# Substitutions in a minibinder against a Microbacterium DUF416 family protein

The target was a DUF416 family protein from Microbacterium.

Target sequence: MTIDSFPAYLATLERAIERLPPAARLAFGAWCARRLFAAHADDLPDAAARTAAAEALTFVERRTAADTDEAASIDAVLLRLQTIDVDEIDAVTSSGTGALKLLECLEDALVLSENGDTAFAVACAQCPIDVIDVVMTDDLGLDTRDPTTHIHHPLLSAEIEAQIAELERLQRGNSSPRPAGTIT

Starting binder sequence: MDEFDELYLAFLKLAEEGRLKDKRPTAYAFAWLYVKKHPEEFEGIEDPDELFMKAYEKYLEFLEARR

The predicted pose of the binder on its target:
């Protein structure tokens, strides 16, 4: 399937996620969050914020591996994330947007870990897309209202391709899904 | 033109006009998914701008509930 528009990307994404069992949907959300963490954890306000984000990410990753989840509640993990003072984060810059979207992705993954709902996996996937949109519009000065060229920009197309490739990998590993982070 | 292509153009137009508080791709993705999941709520709406704004109001409700 050729992805020539943002709506075509969303249709492809939603269909690919819907075909996965709930545990694999969570694995995909965790994969998105891990990538945002790698790129933007240093953009969080302080070490305590980075630790809270790392703990949330580890929690979500453990649930994808079918580990028992009785040690911590989702509410406790979410509460620690909510102690992060997001008002200190400059939402105007791409680095600040990266920090905010990392936190949003983690929150969406936590909800996804409870309900297995495709919509929350789609939401996880949009977090890096929003960061790229800020980079394109605010850092690079591009006009993203040209629908024929926006989707093909290297930053956006590379992220979309990576997401689809990961979903295909998760689909192939349906009996024993591998953890997120295919390195090669 | 596909109905969802028209919805995307409406999103872009309304964002340019300053009518959206949240104009990032997540807002469009939510509206896209909501229209797809609840087509009966949008039956009879022919104007893509009106259709998008109705779905966008659901997105804003979702954000308020999350906070």
């Amino acid at each position: 399937m050729t992805i020539d528009s943002f709506p075509a990307y969303l249709a492809t994404l939603e269909r690919a996620i819907e075909r996965l069992p709930p545990a694999a949907r969570l694995a995909f959300g965790a994969w998105c969050a891990r990538r945002l963490f790698a790129a933007h954890a240093d953009d969080l306000p302080d070490a305590a914020a980075r630790t809270a984000a790392a703990e949330a990410l580890t929690f979500v990753e453990r649930r994808t591996a079918a580990d028992t989840d009785e040690a911590a509640s989702i509410d406790a993990v979410l509460l620690r994330l909510q102690t992060i003072d997001v008002d200190e984060i400059d939402a105007v810059t791409s680095s600040g947007t990266g920090a905010l979207k990392l936190l949003e992705c983690l929150e969406d993954a936590l909800v996804l870990s409870e309900n297995g709902d495709t919509a929350f996996a789609v939401a996880c996937a949009q977090c890096p897309i929003d960061v790229i949109d800020v980079v394109m519009t605010d850092d690079l000065g591009l006009d993203t209202r040209d629908p024929t060229t926006h989707i093909h920009h290297p930053l956006l197309s590379a992220e979309i391709e990576a997401q689809i490739a990961e979903l295909e990998r998760l689909q192939r590993g349906n009996s024993s899904p591998r953890p997120a982070g295919t390195i090669t | 033109m596909d109905e969802f292509d028209e919805l995307y153009l409406a999103f872009l137009k309304l964002a340019e006009e300053g009518r959206l508080k949240d104009k990032r791709p997540t807002a469009y993705a939510f509206a896209w998914l909501y229209v797809k999941k609840h087509p009966e709520e949008f039956e009879g709406i022919e104007d893509p701008d009106e259709l998008f704004m109705k779905a966008y109001e659901k997105y804003l409700e979702f954000l308020e509930a999350r906070r």

All structures and outcomes described here were computed with a structural model and, though plausible, have not been checked by experiment.

## Helices 1 and 2 of the binder

Trial 1 made the substitution Glu16Gly in helix 1, where the glutamate lay against target Arg145 and formed a salt bridge with it. The change was predicted to be beneficial and was carried forward. Gly16 only grazed Arg145, so the contacts did not explain the gain. The glutamate may have carried a cost that outweighed its salt bridge, such as bringing negative charge toward a largely acidic site.

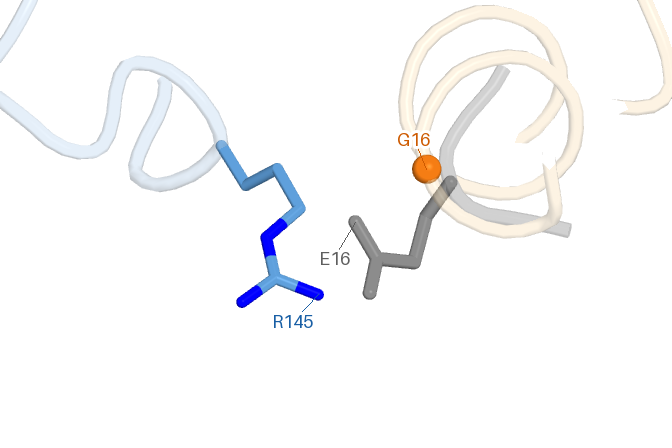
Glu16Gly beside target Arg145, with the old side chain in gray, the new residue in orange and the target in blue. Only one of the repeated predictions is pictured each time, with dashes for its possible hydrogen bonds; a bond that most other predictions lack is treated as absent in the text.

Trial 2 tested Tyr28Phe in helix 2, at a ring that rested on target Phe6, Pro7 and Leu10. The prediction was neutral, and Tyr28 stayed. Phenylalanine touched the same three residues, while binder Tyr8 gained a hydrogen bond to target His150. This hydrophobic patch apparently made use of the ring and had little need for the hydroxyl.

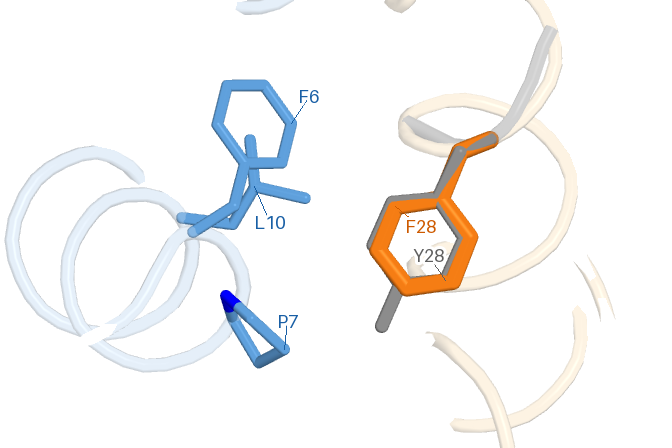
Tyr28Phe with target Phe6, Pro7 and Leu10.

Trial 3 introduced the pair Leu33Glu/Arg67His. Leu33 in helix 2 sat against target Ala119, whereas Arg67, at the binder's C-terminus, had no lasting contact with the target. Together they were predicted to be strongly deleterious and were dropped. The variant could not be placed reliably on the target, leaving no new contacts to read. A carboxylate at a nonpolar contact seemed the likelier cause, since burying charge is costly, but the two substitutions were not tested separately.

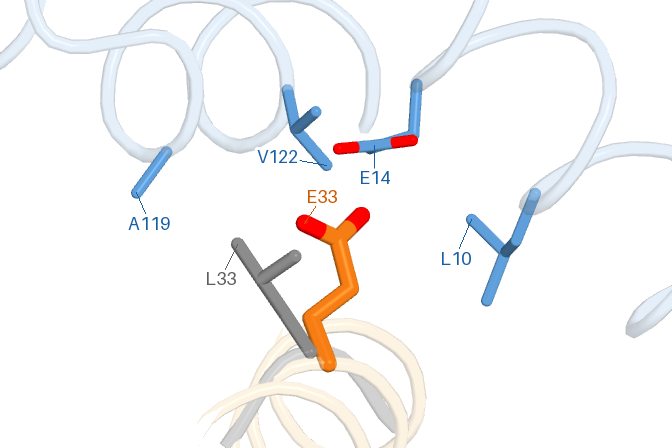
Leu33Glu, overlaid on the earlier design's pose, with target Leu10, Glu14, Ala119 and Val122.

## Helix 2 beside target Asp117

In trial 4, Lys37Arg replaced a helix 2 lysine that only just reached Asp117 in a target loop. This was predicted to be beneficial, and the variant became the best design so far. Arg37 formed a salt bridge with Asp117, probably because its longer reach and broad guanidinium group suited the carboxylate. The hydrogen bond from binder Tyr8 to target His150 also appeared, but it had brought no gain in trial 2, which made the salt bridge the better explanation.

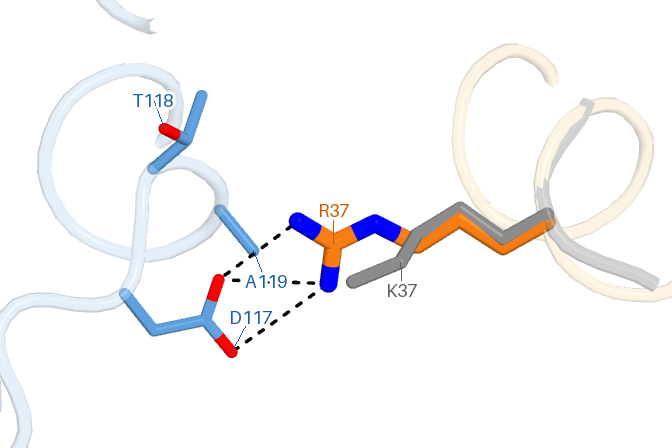
Lys37Arg with target Asp117, Thr118 and Ala119.

Trial 5, Arg37Ile, exchanged that partner of target Asp117 for a branched hydrophobic residue. It came out as deleterious in the prediction, so Arg37 was retained. Ile37 made no persistent contact with the target, supporting the idea that the position needed length and positive charge to contribute.

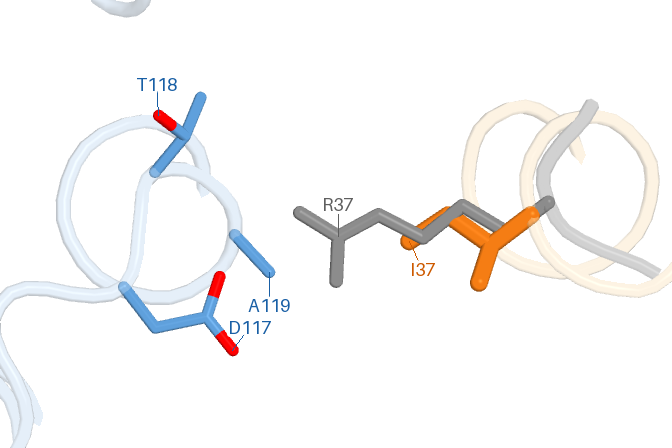
Arg37Ile with target Asp117, Thr118 and Ala119.

## Helices 3 and 1 of the binder

Trial 6 applied Leu51Arg/Leu63Gln to two helix 3 leucines, neither in regular contact with the target. The pair was predicted to be beneficial, and both joined Gly16 and Arg37 in the best design so far. Arg51 still made no lasting contact, Gln63 brushed target Glu104, and binder Tyr8 lost its hydrogen bond to target His150. These small shifts did not account for the improvement. A more polar surface or a better charge match with the acidic target may have helped, but neither substitution could be credited alone.

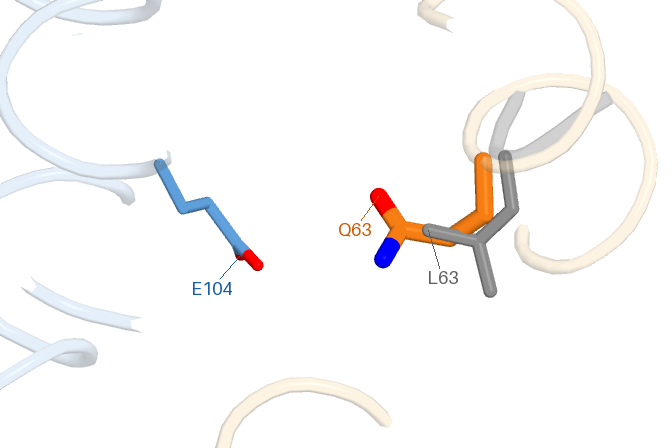
Leu63Gln with target Glu104.

Trial 7 changed helix 1 with Tyr8Val/Leu12Tyr. Tyr8 had lain against target Phe6, Pro7 and Pro147, and Leu12 against target Arg145 and Pro147. The predicted effect was strongly deleterious, and neither substitution was kept. Val8 reached only Pro7, Tyr12 kept the leucine's partners, and binder Tyr28 lost its contact with target Pro7. Valine was probably too small to span the patch that the ring had covered, although the added bulk at position 12 could also have been responsible.

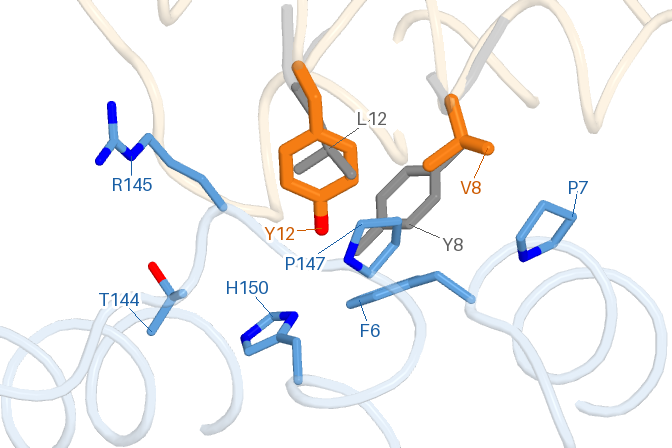
Tyr8Val/Leu12Tyr with target residues including Phe6, Pro7, Arg145 and Pro147.

In trial 8, Leu12Ile altered only the leucine that touched target Arg145 and Pro147. It was predicted to be neutral, leaving Leu12 in place. Isoleucine held on to Arg145 but not Pro147, which suggested that this particular contact with the proline was dispensable.

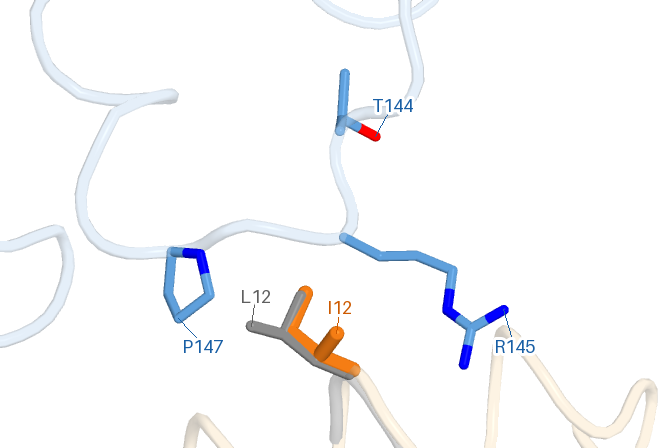
Leu12Ile with target Thr144, Arg145 and Pro147.

## Charged residues on the target surface

Trial 9 made Arg66His in helix 3, where the arginine lay along target Glu104 and formed salt bridges with target Glu107 and Asp108. The outcome was predicted to be neutral, and Arg66 remained. His66 kept only a glancing contact with Glu107. Salt bridges so close to the binder's end may have been worth little, as water competes for exposed charges and fixing a flexible side chain costs entropy.

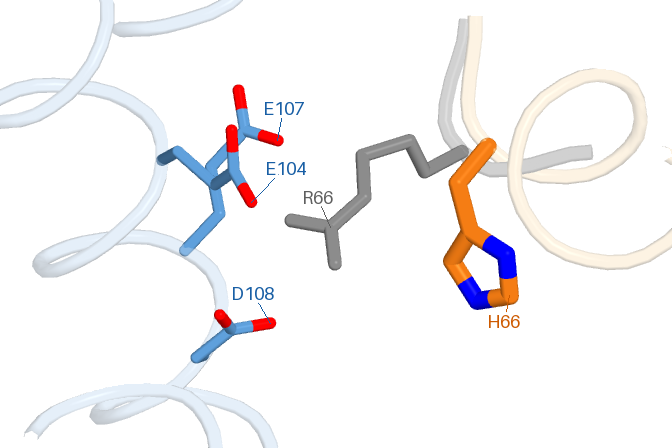
Arg66His with target Glu104, Glu107 and Asp108.

Trial 10 tested Thr26Ala near the start of helix 2, where the threonine hydrogen-bonded to target Asp130 through both its backbone and its side chain. This too was neutral in the prediction and was not adopted. Ala26 preserved the backbone bond and settled against target Gln126. Binder Arg24 gained packing with target Asp133 and a hydrogen bond to target Thr137, while binder Arg66 traded its salt bridge with target Glu107 for a hydrogen bond to the backbone of target Glu104. The surviving backbone bond and these adjustments may have made up for the missing hydroxyl.

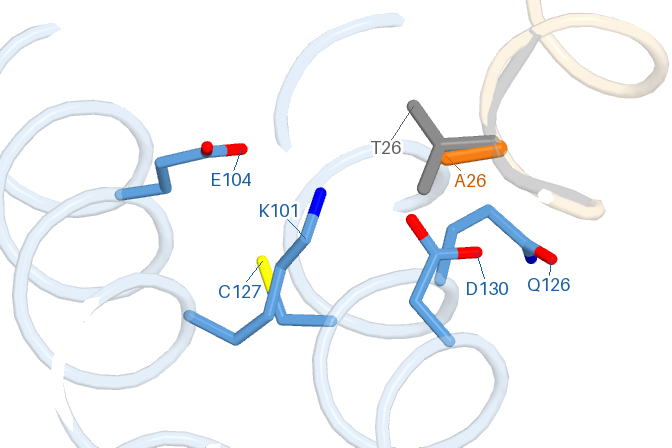
Thr26Ala with target Lys101, Glu104, Gln126, Cys127 and Asp130.

With Gly16Tyr, trial 11 put a large ring in helix 1 where the glycine had scarcely met target Arg145. The substitution was predicted to be neutral, so Gly16 was kept. Tyr16 leaned on Arg145 and hydrogen-bonded to it, apparently for no net gain. Since tyrosine did as well as glycine, the benefit in trial 1 more likely came from removing glutamate than from any special property of glycine.

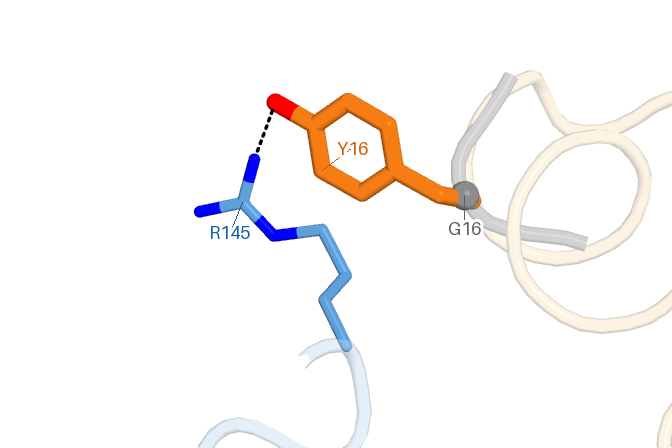
Gly16Tyr with target Arg145.

## Helix 2 facing target Asp117 and Ala119

Trial 12, Arg37Pro, replaced the arginine paired with target Asp117. A strongly deleterious effect was predicted, and the variant was set aside. Pro37 had no stable target contact, although binder Leu33 gained one with target Val122. Isoleucine had also lost the salt bridge, at a smaller cost, so the extra penalty probably arose because proline lacks a backbone amide hydrogen and tends to distort helices.

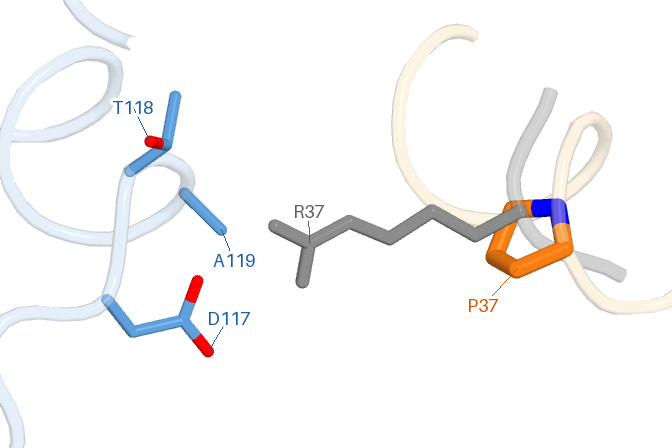
Arg37Pro with target Asp117, Thr118 and Ala119.

Trial 13 combined Leu33Val/Arg37Glu, changing both the leucine on target Ala119 and the arginine bridged to target Asp117. The combination was predicted to be strongly deleterious and was not carried forward. No dependable arrangement of the complex emerged. Glutamate could have repelled Asp117, while valine, shorter and less suited to a helix than leucine, could have loosened the packing. Their shares of the loss could not be separated.

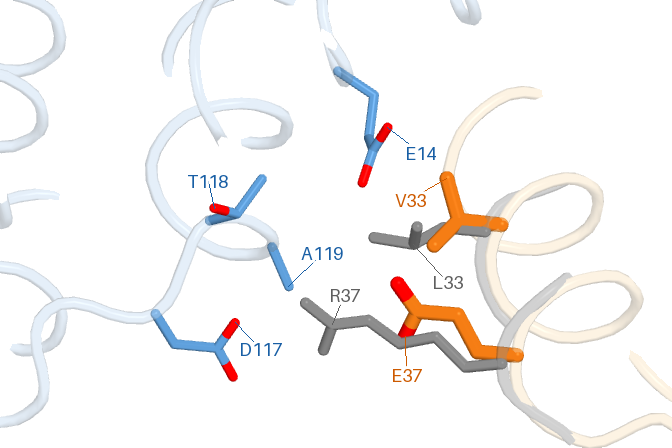
Leu33Val/Arg37Glu, superimposed on the earlier design's pose, with target Glu14, Asp117, Thr118 and Ala119.

## Helix 1 and the loop leading to helix 2

Trial 14 made Arg24Gly in the binder's loop. The arginine had rested on target Asp130 and Val134 and formed salt bridges with target Asp133 and Asp138. Removing its side chain was predicted to be strongly deleterious, and Arg24 stayed. Gly24 retained just a faint contact with Asp130. The likely cause was the loss of both packing and charge pairing at this acidic cluster, perhaps compounded by a more flexible loop.

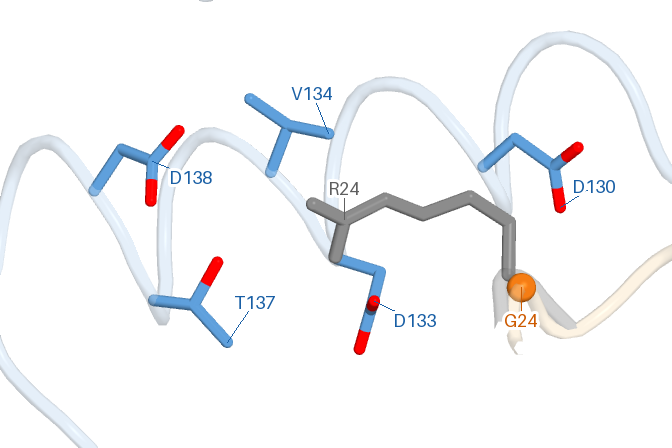
Arg24Gly with target Asp130, Asp133, Val134, Thr137 and Asp138.

In trial 15, Leu9Val shortened a helix 1 side chain that touched target Pro147. The prediction was neutral, and the best design so far was unchanged. Val9 no longer held a contact with the target, while binder Tyr8 regained its hydrogen bond to target His150. The leucine's contact may have been redundant, since binder Tyr8 and Leu12 also covered Pro147.

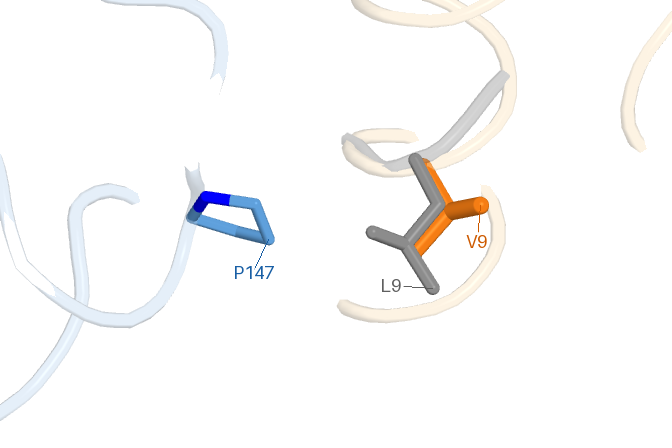
Leu9Val with target Pro147.

## The interface as a whole

The best design overall was that of trial 6, carrying Glu16Gly/Lys37Arg/Leu51Arg/Leu63Gln. Relative to the start, these substitutions together were predicted to be strongly beneficial, and the interface was modelled with confidence.

Final binder sequence: MDEFDELYLAFLKLAGEGRLKDKRPTAYAFAWLYVKRHPEEFEGIEDPDERFMKAYEKYLEFQEARR

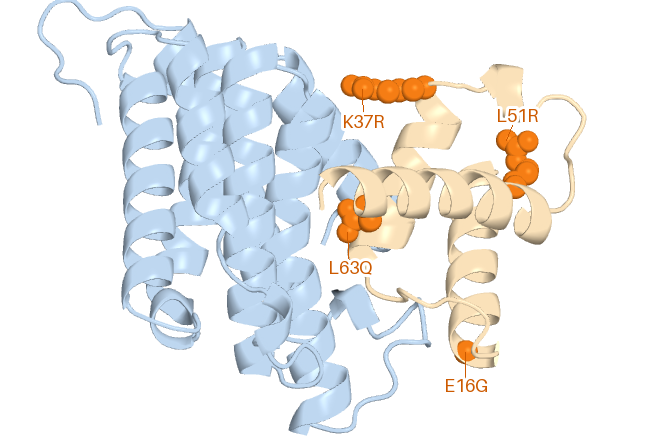
The whole final complex, with the target in pale blue, the binder in pale orange and the side chains that differ from the start as orange spheres.

The predictions favored a binder with a hydrophobic face flanked by well-placed positive charges. On that face, binder Pro25, Tyr28, Ala29 and Trp32 covered the surface around target Phe6, Pro7, Leu10 and Ile129. Only position 28 among these was varied, and it accepted tyrosine or phenylalanine. An aromatic ring at binder position 8 and leucine at 33 also looked worth keeping, though that evidence came only from paired substitutions.

The clearest preferences were for arginine at binder position 24, facing target Asp133 and Asp138, and at 37, facing target Asp117. Other salt bridges were less valuable or untested: those of binder Arg66 were dispensable, position 16 did better without glutamate, and binder Lys36, paired with target Glu14, was never varied. Binder positions 9, 12 and 26 each tolerated a modest change, and polar residues at 51 and 63 were favored as a pair. The predictions argued against stripping the side chain from position 24 or putting isoleucine or, especially, proline at 37, and, less certainly, against shrinking position 8 or placing acidic residues at 33 and 37.